An aspartate in a target loop marks this site, hydrogen-bonding to the antibody's heavy chain with strands of the target lying alongside. The target is a PRC-barrel domain-containing protein from Ilumatobacter sp., possibly just one domain of it, and the binder is an antibody Fv. Every structure and binding outcome here comes from a model, and none is measured.

Target sequence: MNAQSMRTTLGQKVIAVDSAEDLGDVKTYVVSPDVERIEKIQIAGRKKHALFTAWRDLASFGADAVMVTAAEAPAESDDERDLGAAKGDIALLDARIVDTAGFEHGTVSDVTFDADSGSIVSVEGSDGTTYPHDAVASLGSYALVVRA

Starting design: VH: EVQLQESGPSLVKPSQTLSLTCSVTGDLVSKKLWSWIRKFPGNKLEYMGYIDSIGRTYYHPSLKSRISITRDTSKNQYYLQLNSVTTEDTATYYCARGNLDYWGQGTSVTVSS VL: DIVLTQSPATLSVTPGDSVSLSCRASQSIDLFLHWYQQKSHESPRLLIKYVYIRESGIPSRFSGSGSGTDFTLSINSVETEDFGMYFCQQDRYKPPTFGGGTKLEIK

Predicted starting complex, target first:
């Protein structure tokens, strides 16, 4: 098992195993609505359209680079959640945090994930509160909802 | 840049209330979660509790009947009160930010008659 | 409460040696294990969070490993500034708890 920070891994180099080609940099993370896992990463590269690769197409999420199995794996997406994440409308980092009792707790300052599986381990709030994955309910366009 | 400083008495008599102040510079007490931790003789650390950015508190179950953590956001301070102390409360007391990323210098408190 | 057992209690080494410090939890705490250093007359300093993630400004000679119940802090080529106490801490379950510490001292 290996843990990584979303904040510190933004901008990390993305390289294809099959060709050693530089595919670009990690730009954002697409997480499941229940915030259990990373589904895709968005890659900022040469193309004018946003490119995404599914977690299953990663060979590894390393300390110095993200390795993708094949250079052709990143693709454009019509999925509204993918596009919303790319635009920042449904992004976990910097999301407003609201609890189930209706109180706002600042914003998401960082996210820790398991780099082997893509599972979300915990969310850190801007006030320093740590939310284990089972304290997190959902992510929508308005906020991350945490259990009170 | 963020600094925490504990202050209060170094000697308290049994059955009295221990009152400590944490003064914070470089950050806002109103915007973060703030903790109290103590270290007993013999290097045993105990997490005592916190007050969060909206004023809610958490207390260690063994202390819940006699601990109170409060804050004064206008002074940028937060406080520990521990009632009915015994010699077993002799320890170095630390204030700390959030997920314990910044700690005060610690203040030694002896409970003795 | 989750009990964290650190071993050895004391580790005597010469600068340049590489060492491993053990922390074992009484039940699974997943990746919610953090390491602190406390030198004489200083407050604790966060070194590593979530087993693997070095805090900003912590030298790369410090690394962590493990998961679940069995965790290790490794120091590759100990320097004179590294001597002191090392504590593990868990916050998966309330109350957060600390290990009893390992003293790293000069041989």
């Amino acid at each position: 098992m290996n843990a990584q920070s979303m904040r510190t891994t933004l901008g990390q180099k993305v390289i294809a195993v099959d060709s050693a080609e530089d595919l670009g940099d990690v730009k954002t993370y697409v997480v499941s609505p229940d915030v259990e896992r990373i589904e895709k990463i968005q890659i900022a590269g040469r193309k004018k359209h946003a490119l995404f690769t599914a977690w299953r197409d990663l060979a590894s999420f390393g300390a110095d680079a993200v390795m993708v199995t094949a250079a052709e794996a990143p693709a454009e997406s019509d999925d509204e959640r993918d596009l919303g994440a790319a635009k920042g409308d449904i992004a976990l980092l910097d999301a407003r945090i609201v609890d189930t009792a209706g109180f706002e707790h600042g914003t998401v300052s960082d996210v820790t994930f398991d780099a082997d599986s893509g599972s979300i381990v915990s969310v850190e709030g801007s006030d320093g509160t740590t939310y284990p994955h089972d304290a997190v309910a959902s992510l929508g366009s308005y906020a991350l909802v945490v259990r009170a | 840049e963020v600094q925490l400083q504990e202050s209060g008495p170094s000697l308290v008599k049994p059955s009295q209330t221990l009152s400590l102040t944490c003064s914070v510079t470089g950050d806002l007490v109103s915007k973060k979660l703030w903790s109290w931790i103590r270290k007993f003789p013999g290097n045993k650390l105990e997490y005592m509790g916190y007050i969060d950015s909206i004023g809610r508190t958490y207390y260690h179950p063994s202390l819940k009947s006699r601990i109170s953590i409060t804050r004064d956001t206008s002074k940028n301070q937060y406080y520990l009160q521990l009632n009915s102390v015994t010699t077993e409360d002799t320890a170095t007391y630390y204030c700390a930010r959030g997920n314990l990323d910044y700690w005060g210098q610690g203040t030694s408190v002896t409970v003795s008659s | 409460d989750i009990v964290l057992t650190q071993s050895p209690a004391t580790l005597s080494v010469t600068p340049g040696d590489s060492v491993s410090l053990s922390c074992r939890a009484s039940q699974s705490i997943d990746l919610f294990l953090h390491w602190y250093q406390q030198k004489s007359h200083e407050s604790p300093r966060l070194l590593i969070k979530y087993v693997y993630i070095r805090e900003s400004g912590i030298p790369s000679r410090f690394s962590g490993s493990g998961s679940g119940t069995d965790f290790t802090l490794s120091i590759n080529s100990v320097e004179t500034e590294d001597f002191g106490m090392y504590f593990c801490q868990q916050d998966r379950y309330k109350p957060p708890t600390f290990g009893g510490g390992t003293k790293l001292e000069i041989k």

Numbering runs sequentially along each chain, without a standard antibody scheme. The starting design is the first lead.

## Variant 1: light chain 53

With light-chain isoleucine 53 to leucine, predicted affinity probably stays level with the current lead, which is kept. In CDR-L2, Ile53 rests against target Ala3 and Gln4. Leucine holds only Gln4, while light-chain Tyr50 gains a hydrogen bond to target Glu124. This strand seems to accept either branched shape.

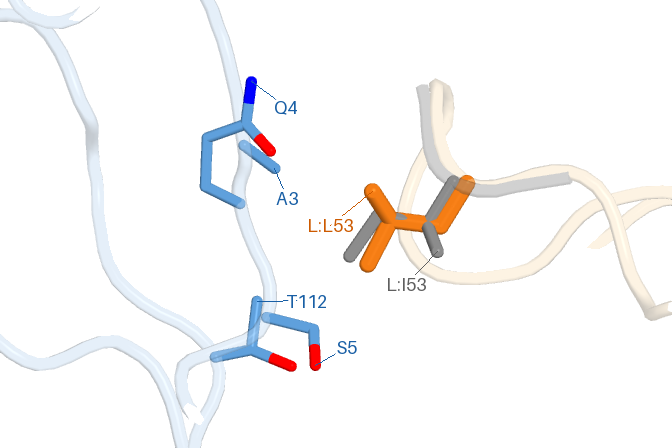
Light-chain isoleucine 53 to leucine, with the old side chain gray, the new one orange, and target Ala3, Gln4, Ser5 and Thr112 blue. In every panel, a dashed line is a polar contact in that particular model; only those that persist from model to model count as bonds in the text.

## Variant 2: heavy chain 32

Next is heavy-chain lysine 32 to arginine. Predicted call: sharply reduces binding. In CDR-H1, Lys32 lies along target Ser126 and Asp127, but the model cannot place the arginine variant reliably. Charge is conserved, so the broad, strongly hydrated guanidinium group may fit this loop poorly.

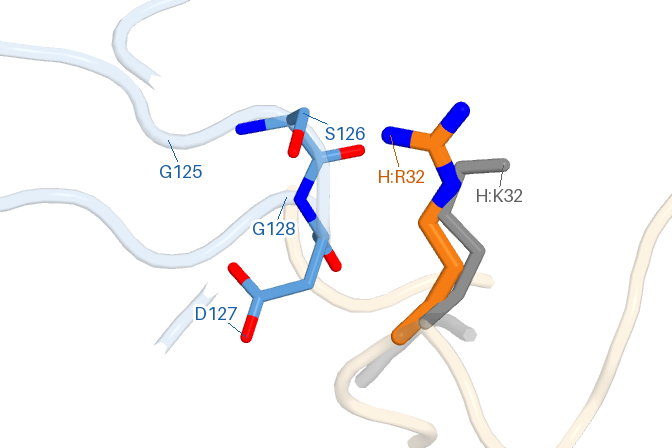
Heavy-chain lysine 32 to arginine, laid onto the earlier pose beside target Ser126, Asp127 and Gly128.

## Variant 3: light chain 92

Checked in silico, light-chain arginine 92 to serine looks like a major downgrade. Arg92 in CDR-L3 forms a salt bridge with target Asp134, on a helix. Serine has neither the reach nor the charge, and no dependable complex emerges, suggesting that this pair anchors the interface.

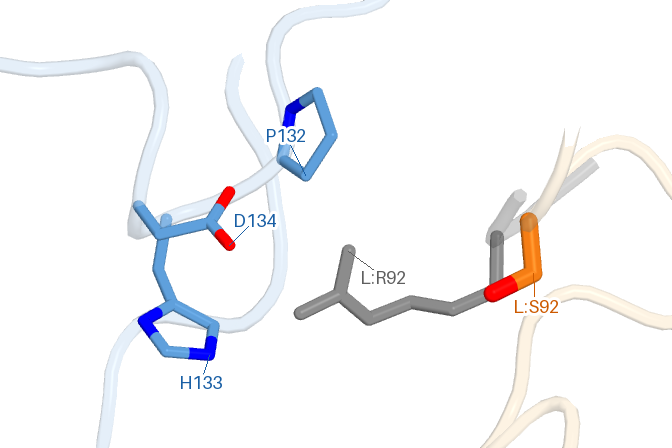
Light-chain arginine 92 to serine, with target Pro132, His133 and Asp134.

## Variant 4: heavy chain 33 and 54

With heavy-chain leucine 33 to aspartate and isoleucine 54 to valine, predicted affinity probably sinks far below the current lead. In the lead, Leu33 leans on target Thr129 and makes a backbone-to-backbone hydrogen bond with target Asp127, while Ile54 in CDR-H2 covers target Phe103 and His105. The variant's pose is uncertain. Repulsion from Asp127 or valine's shorter reach could each contribute.

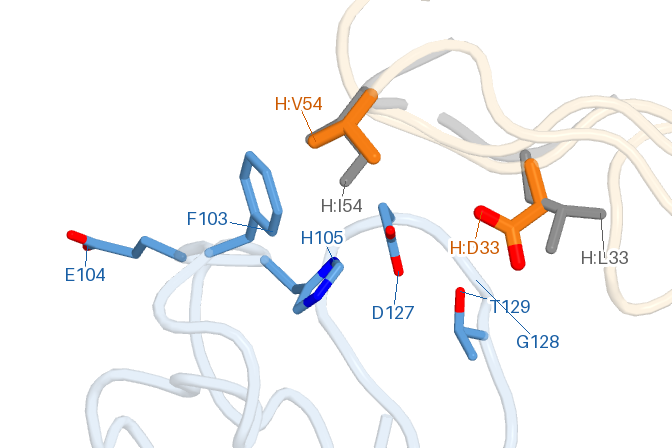
Heavy-chain leucine 33 to aspartate and isoleucine 54 to valine, overlaid on the earlier pose with target Phe103, His105, Asp127 and Thr129.

## Variant 5: light chain 91

For light-chain aspartate 91 to serine, the predicted call is reduced binding. Asp91 in CDR-L3 only grazes target Thr130, and serine makes no lasting contact. So faint a contact does not explain the drop, though Asp91 might help shape its own loop.

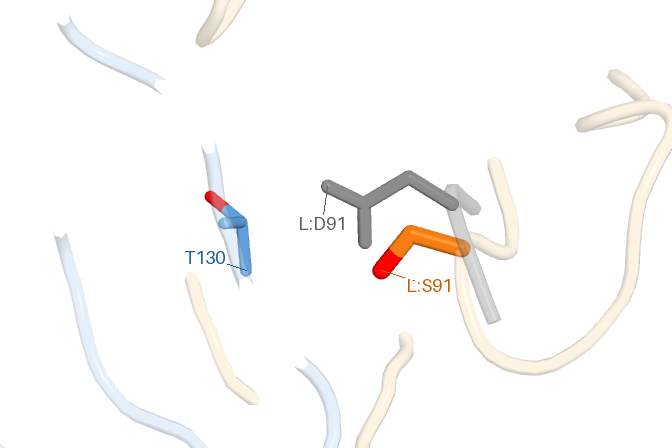
Light-chain aspartate 91 to serine, with target Thr130.

## Variant 6: heavy chain 33, light chain 92

In silico, heavy-chain leucine 33 to asparagine with light-chain arginine 92 to tyrosine looks like a severe downgrade. No trustworthy pose results. Asparagine puts a polar group where leucine meets target Thr129, and tyrosine cannot form the salt bridge to target Asp134. Losing the arginine may be enough, so the cost of asparagine is unknown.

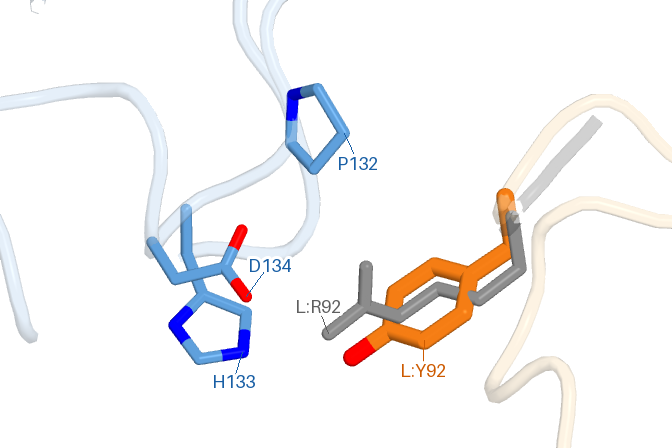
Light-chain arginine 92 to tyrosine, set on the earlier pose with target Pro132, His133 and Asp134.

## Variant 7: heavy chain 32, light chain 91

With heavy-chain lysine 32 to phenylalanine and light-chain aspartate 91 to asparagine, predicted affinity probably rises above the current lead. Phe32 keeps lysine's contacts with target Ser126 and Asp127 and adds Gly128. Asn91 still just brushes target Thr130, and light-chain Tyr50 picks up a hydrogen bond to target Glu124. A flat ring may lie well against the loop, but neither mutation is tested alone. Both carry forward in the new lead.

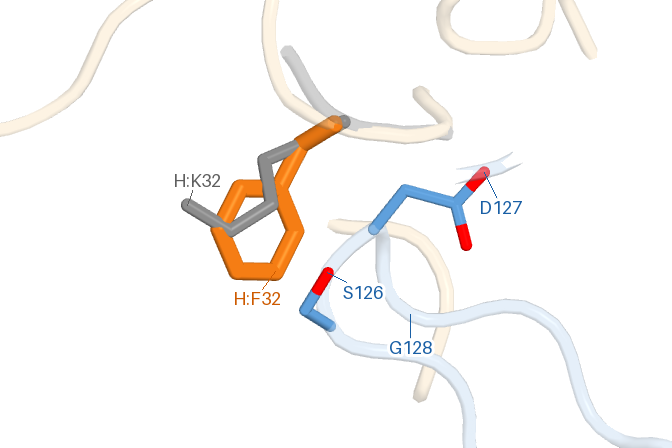
Heavy-chain lysine 32 to phenylalanine, with target Ser126, Asp127 and Gly128.

## Variant 8: heavy chain 56 and 98

Next come heavy-chain arginine 56 to lysine and glycine 98 to alanine. Predicted call: reduces binding. Arg56 in CDR-H2 pairs with target Asp99 and touches Phe103, and lysine sustains neither contact. In CDR-H3, Ala98 presses on target Gly128, which glycine only skims. Heavy-chain Ile54 also lets go of target Phe103 and His105. The added methyl might nudge the heavy chain off that patch, though either mutation could be responsible.

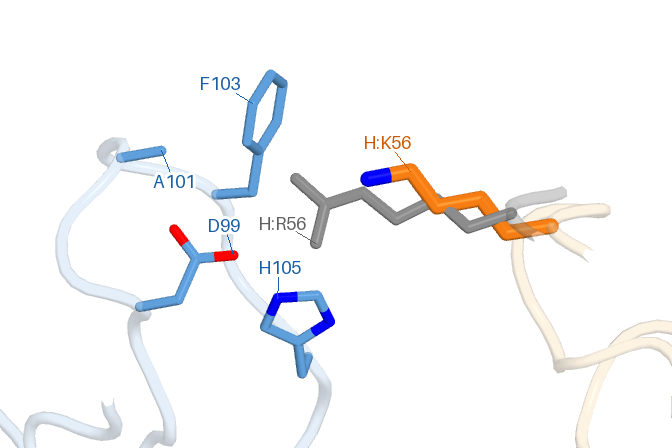
Heavy-chain arginine 56 to lysine, with target Asp99, Ala101, Phe103 and His105.

## Variant 9: light chain 31 and 32

Checked in silico, light-chain leucine 31 to tyrosine with phenylalanine 32 to asparagine looks like a large downgrade. Both original CDR-L1 residues sit on target Val121, with Phe32 also covering target Ser122 and Pro132. The variant finds no convincing placement. Tyrosine may crowd this largely nonpolar patch, or asparagine may be too polar for it.

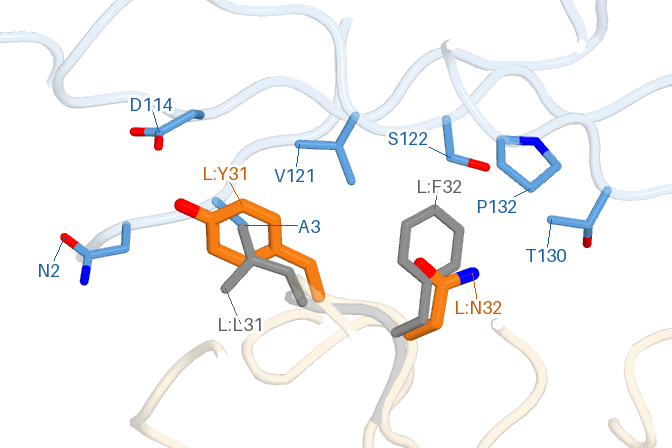
Light-chain leucine 31 to tyrosine and phenylalanine 32 to asparagine, laid onto the earlier pose with target Asp114, Val121, Ser122 and Pro132.

## Variant 10: light chain 53

With light-chain isoleucine 53 to leucine, now on the updated lead, predicted affinity probably stays level. Leucine again keeps target Gln4 and gives up Ala3, while light-chain Tyr50 adds packing against target Glu124. The Ala3 contact appears dispensable, and Ile53 stays.

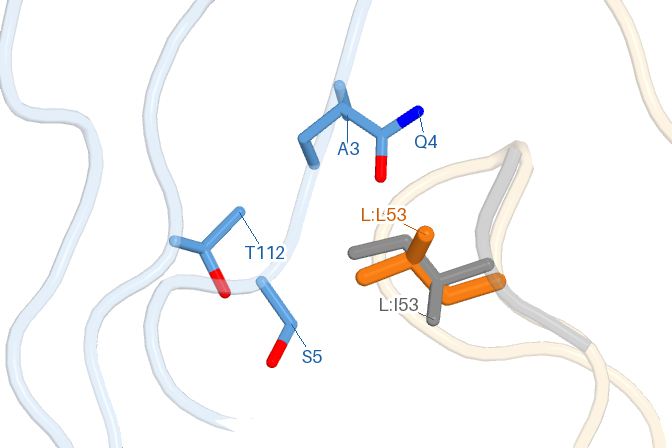
Light-chain isoleucine 53 to leucine, with target Ala3, Gln4, Ser5 and Thr112.

## Variant 11: light chain 50 and 92

For light-chain tyrosine 50 to arginine and arginine 92 to histidine, the predicted call is greatly reduced binding. In CDR-L2, Tyr50 spreads over target Thr112, Val121 and Ser122 and hydrogen-bonds to Ser122 and Glu124. The variant cannot be positioned with confidence. Arginine lacks the ring, and histidine, short and mostly neutral, is a poor salt-bridge partner for target Asp134. Their effects cannot be separated.

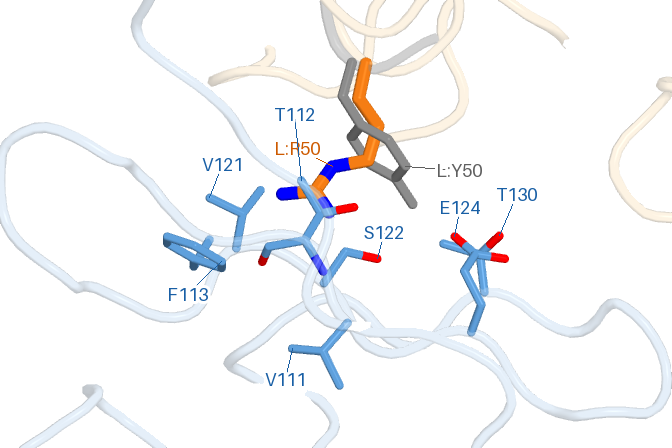
Light-chain tyrosine 50 to arginine, overlaid on the earlier pose with target Thr112, Val121, Ser122 and Glu124.

## Variant 12: light chain 32

In silico, light-chain phenylalanine 32 to leucine looks like an upgrade. Leucine retains target Val121 and Pro132 and drops Ser122. The lost contact does not explain the gain, but a smaller hydrophobic side chain may settle more comfortably between valine and proline. This variant becomes the current lead.

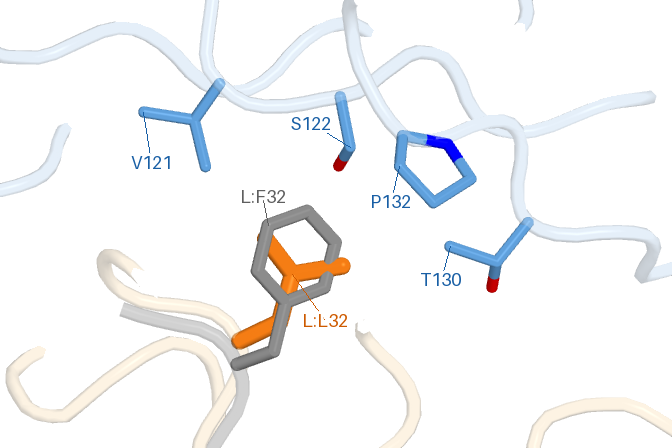
Light-chain phenylalanine 32 to leucine, with target Val121, Ser122, Thr130 and Pro132.

## Variant 13: light chain 50

With light-chain tyrosine 50 to serine, predicted affinity probably sinks below the current lead. Tyrosine's broad packing and its hydrogen bonds to target Ser122 and Glu124 give way to glancing contact with target Ala3 and Thr112. Light-chain Lys49 gains a salt bridge to target Glu124, and heavy-chain Asn99 a backbone hydrogen bond to target Gly128. These apparently do not replace the ring and its far-reaching hydroxyl.

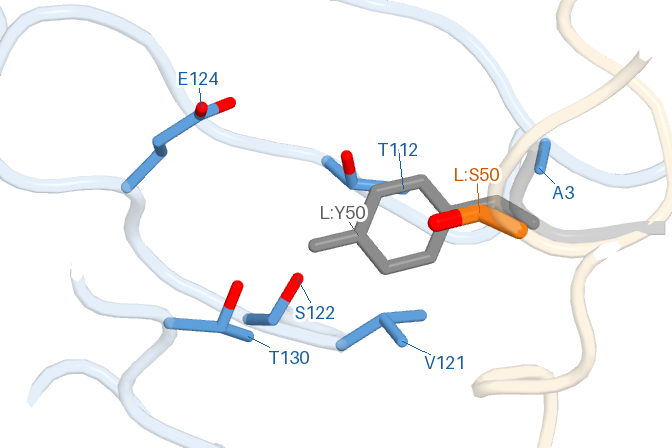
Light-chain tyrosine 50 to serine, with target Ala3, Thr112, Val121, Ser122 and Glu124.

## Variant 14: heavy chain 56

Next is heavy-chain arginine 56 to isoleucine. Predicted call: leaves binding about the same. The salt bridge to target Asp99 and the contact with Phe103 disappear, leaving a slight touch on target His105. This bridge seems optional, so its loss alone is unlikely to explain variant 8. The lead keeps Arg56.

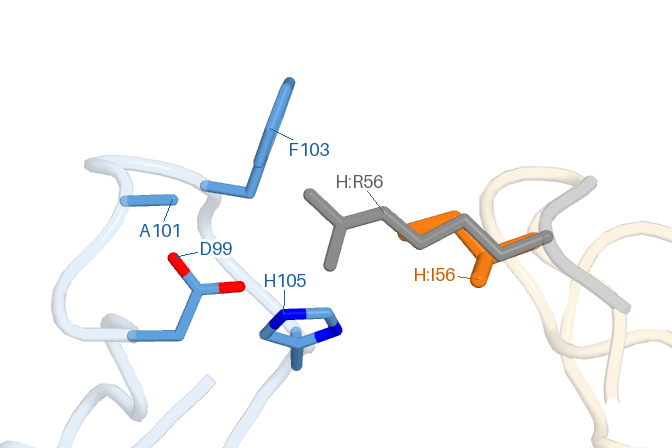
Heavy-chain arginine 56 to isoleucine, with target Asp99, Ala101, Phe103 and His105.

## The resulting design

Variant 12 is the best overall, carrying heavy-chain lysine 32 to phenylalanine, light-chain aspartate 91 to asparagine and light-chain phenylalanine 32 to leucine. Its predicted binding is far better than the starting design's, and its interface is confidently modelled.

Final design: VH: EVQLQESGPSLVKPSQTLSLTCSVTGDLVSKFLWSWIRKFPGNKLEYMGYIDSIGRTYYHPSLKSRISITRDTSKNQYYLQLNSVTTEDTATYYCARGNLDYWGQGTSVTVSS VL: DIVLTQSPATLSVTPGDSVSLSCRASQSIDLLLHWYQQKSHESPRLLIKYVYIRESGIPSRFSGSGSGTDFTLSINSVETEDFGMYFCQQNRYKPPTFGGGTKLEIK

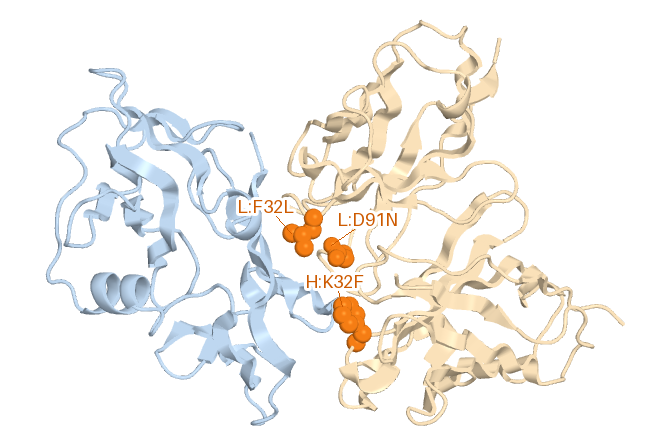
The whole final complex, with the target pale blue, the binder pale orange and side chains that differ from the start as orange spheres.

## What this target wants

On the light chain, the predictions favor Arg92 opposite target Asp134, and Tyr50 lying across the strands and bonding to target Ser122 and Glu124. They favor moderate hydrophobic side chains at light-chain 31 and 32 over target Val121 and Pro132, with leucine ahead of phenylalanine at 32.

On the heavy chain, they favor Phe32 against target Asp127, tested only together with light-chain Asn91. The best model also keeps heavy-chain Leu33 and Ser53 hydrogen-bonded to target Asp127, and Ile54 on target Phe103 and His105. Light-chain 53 tolerates leucine, and heavy-chain 56 tolerates isoleucine.

The predictions argue against arginine at heavy-chain 32 and serine at light-chain 50, 91 or 92. Polar replacements at heavy-chain 33 or light-chain 32 also look risky, though each appears only alongside another mutation.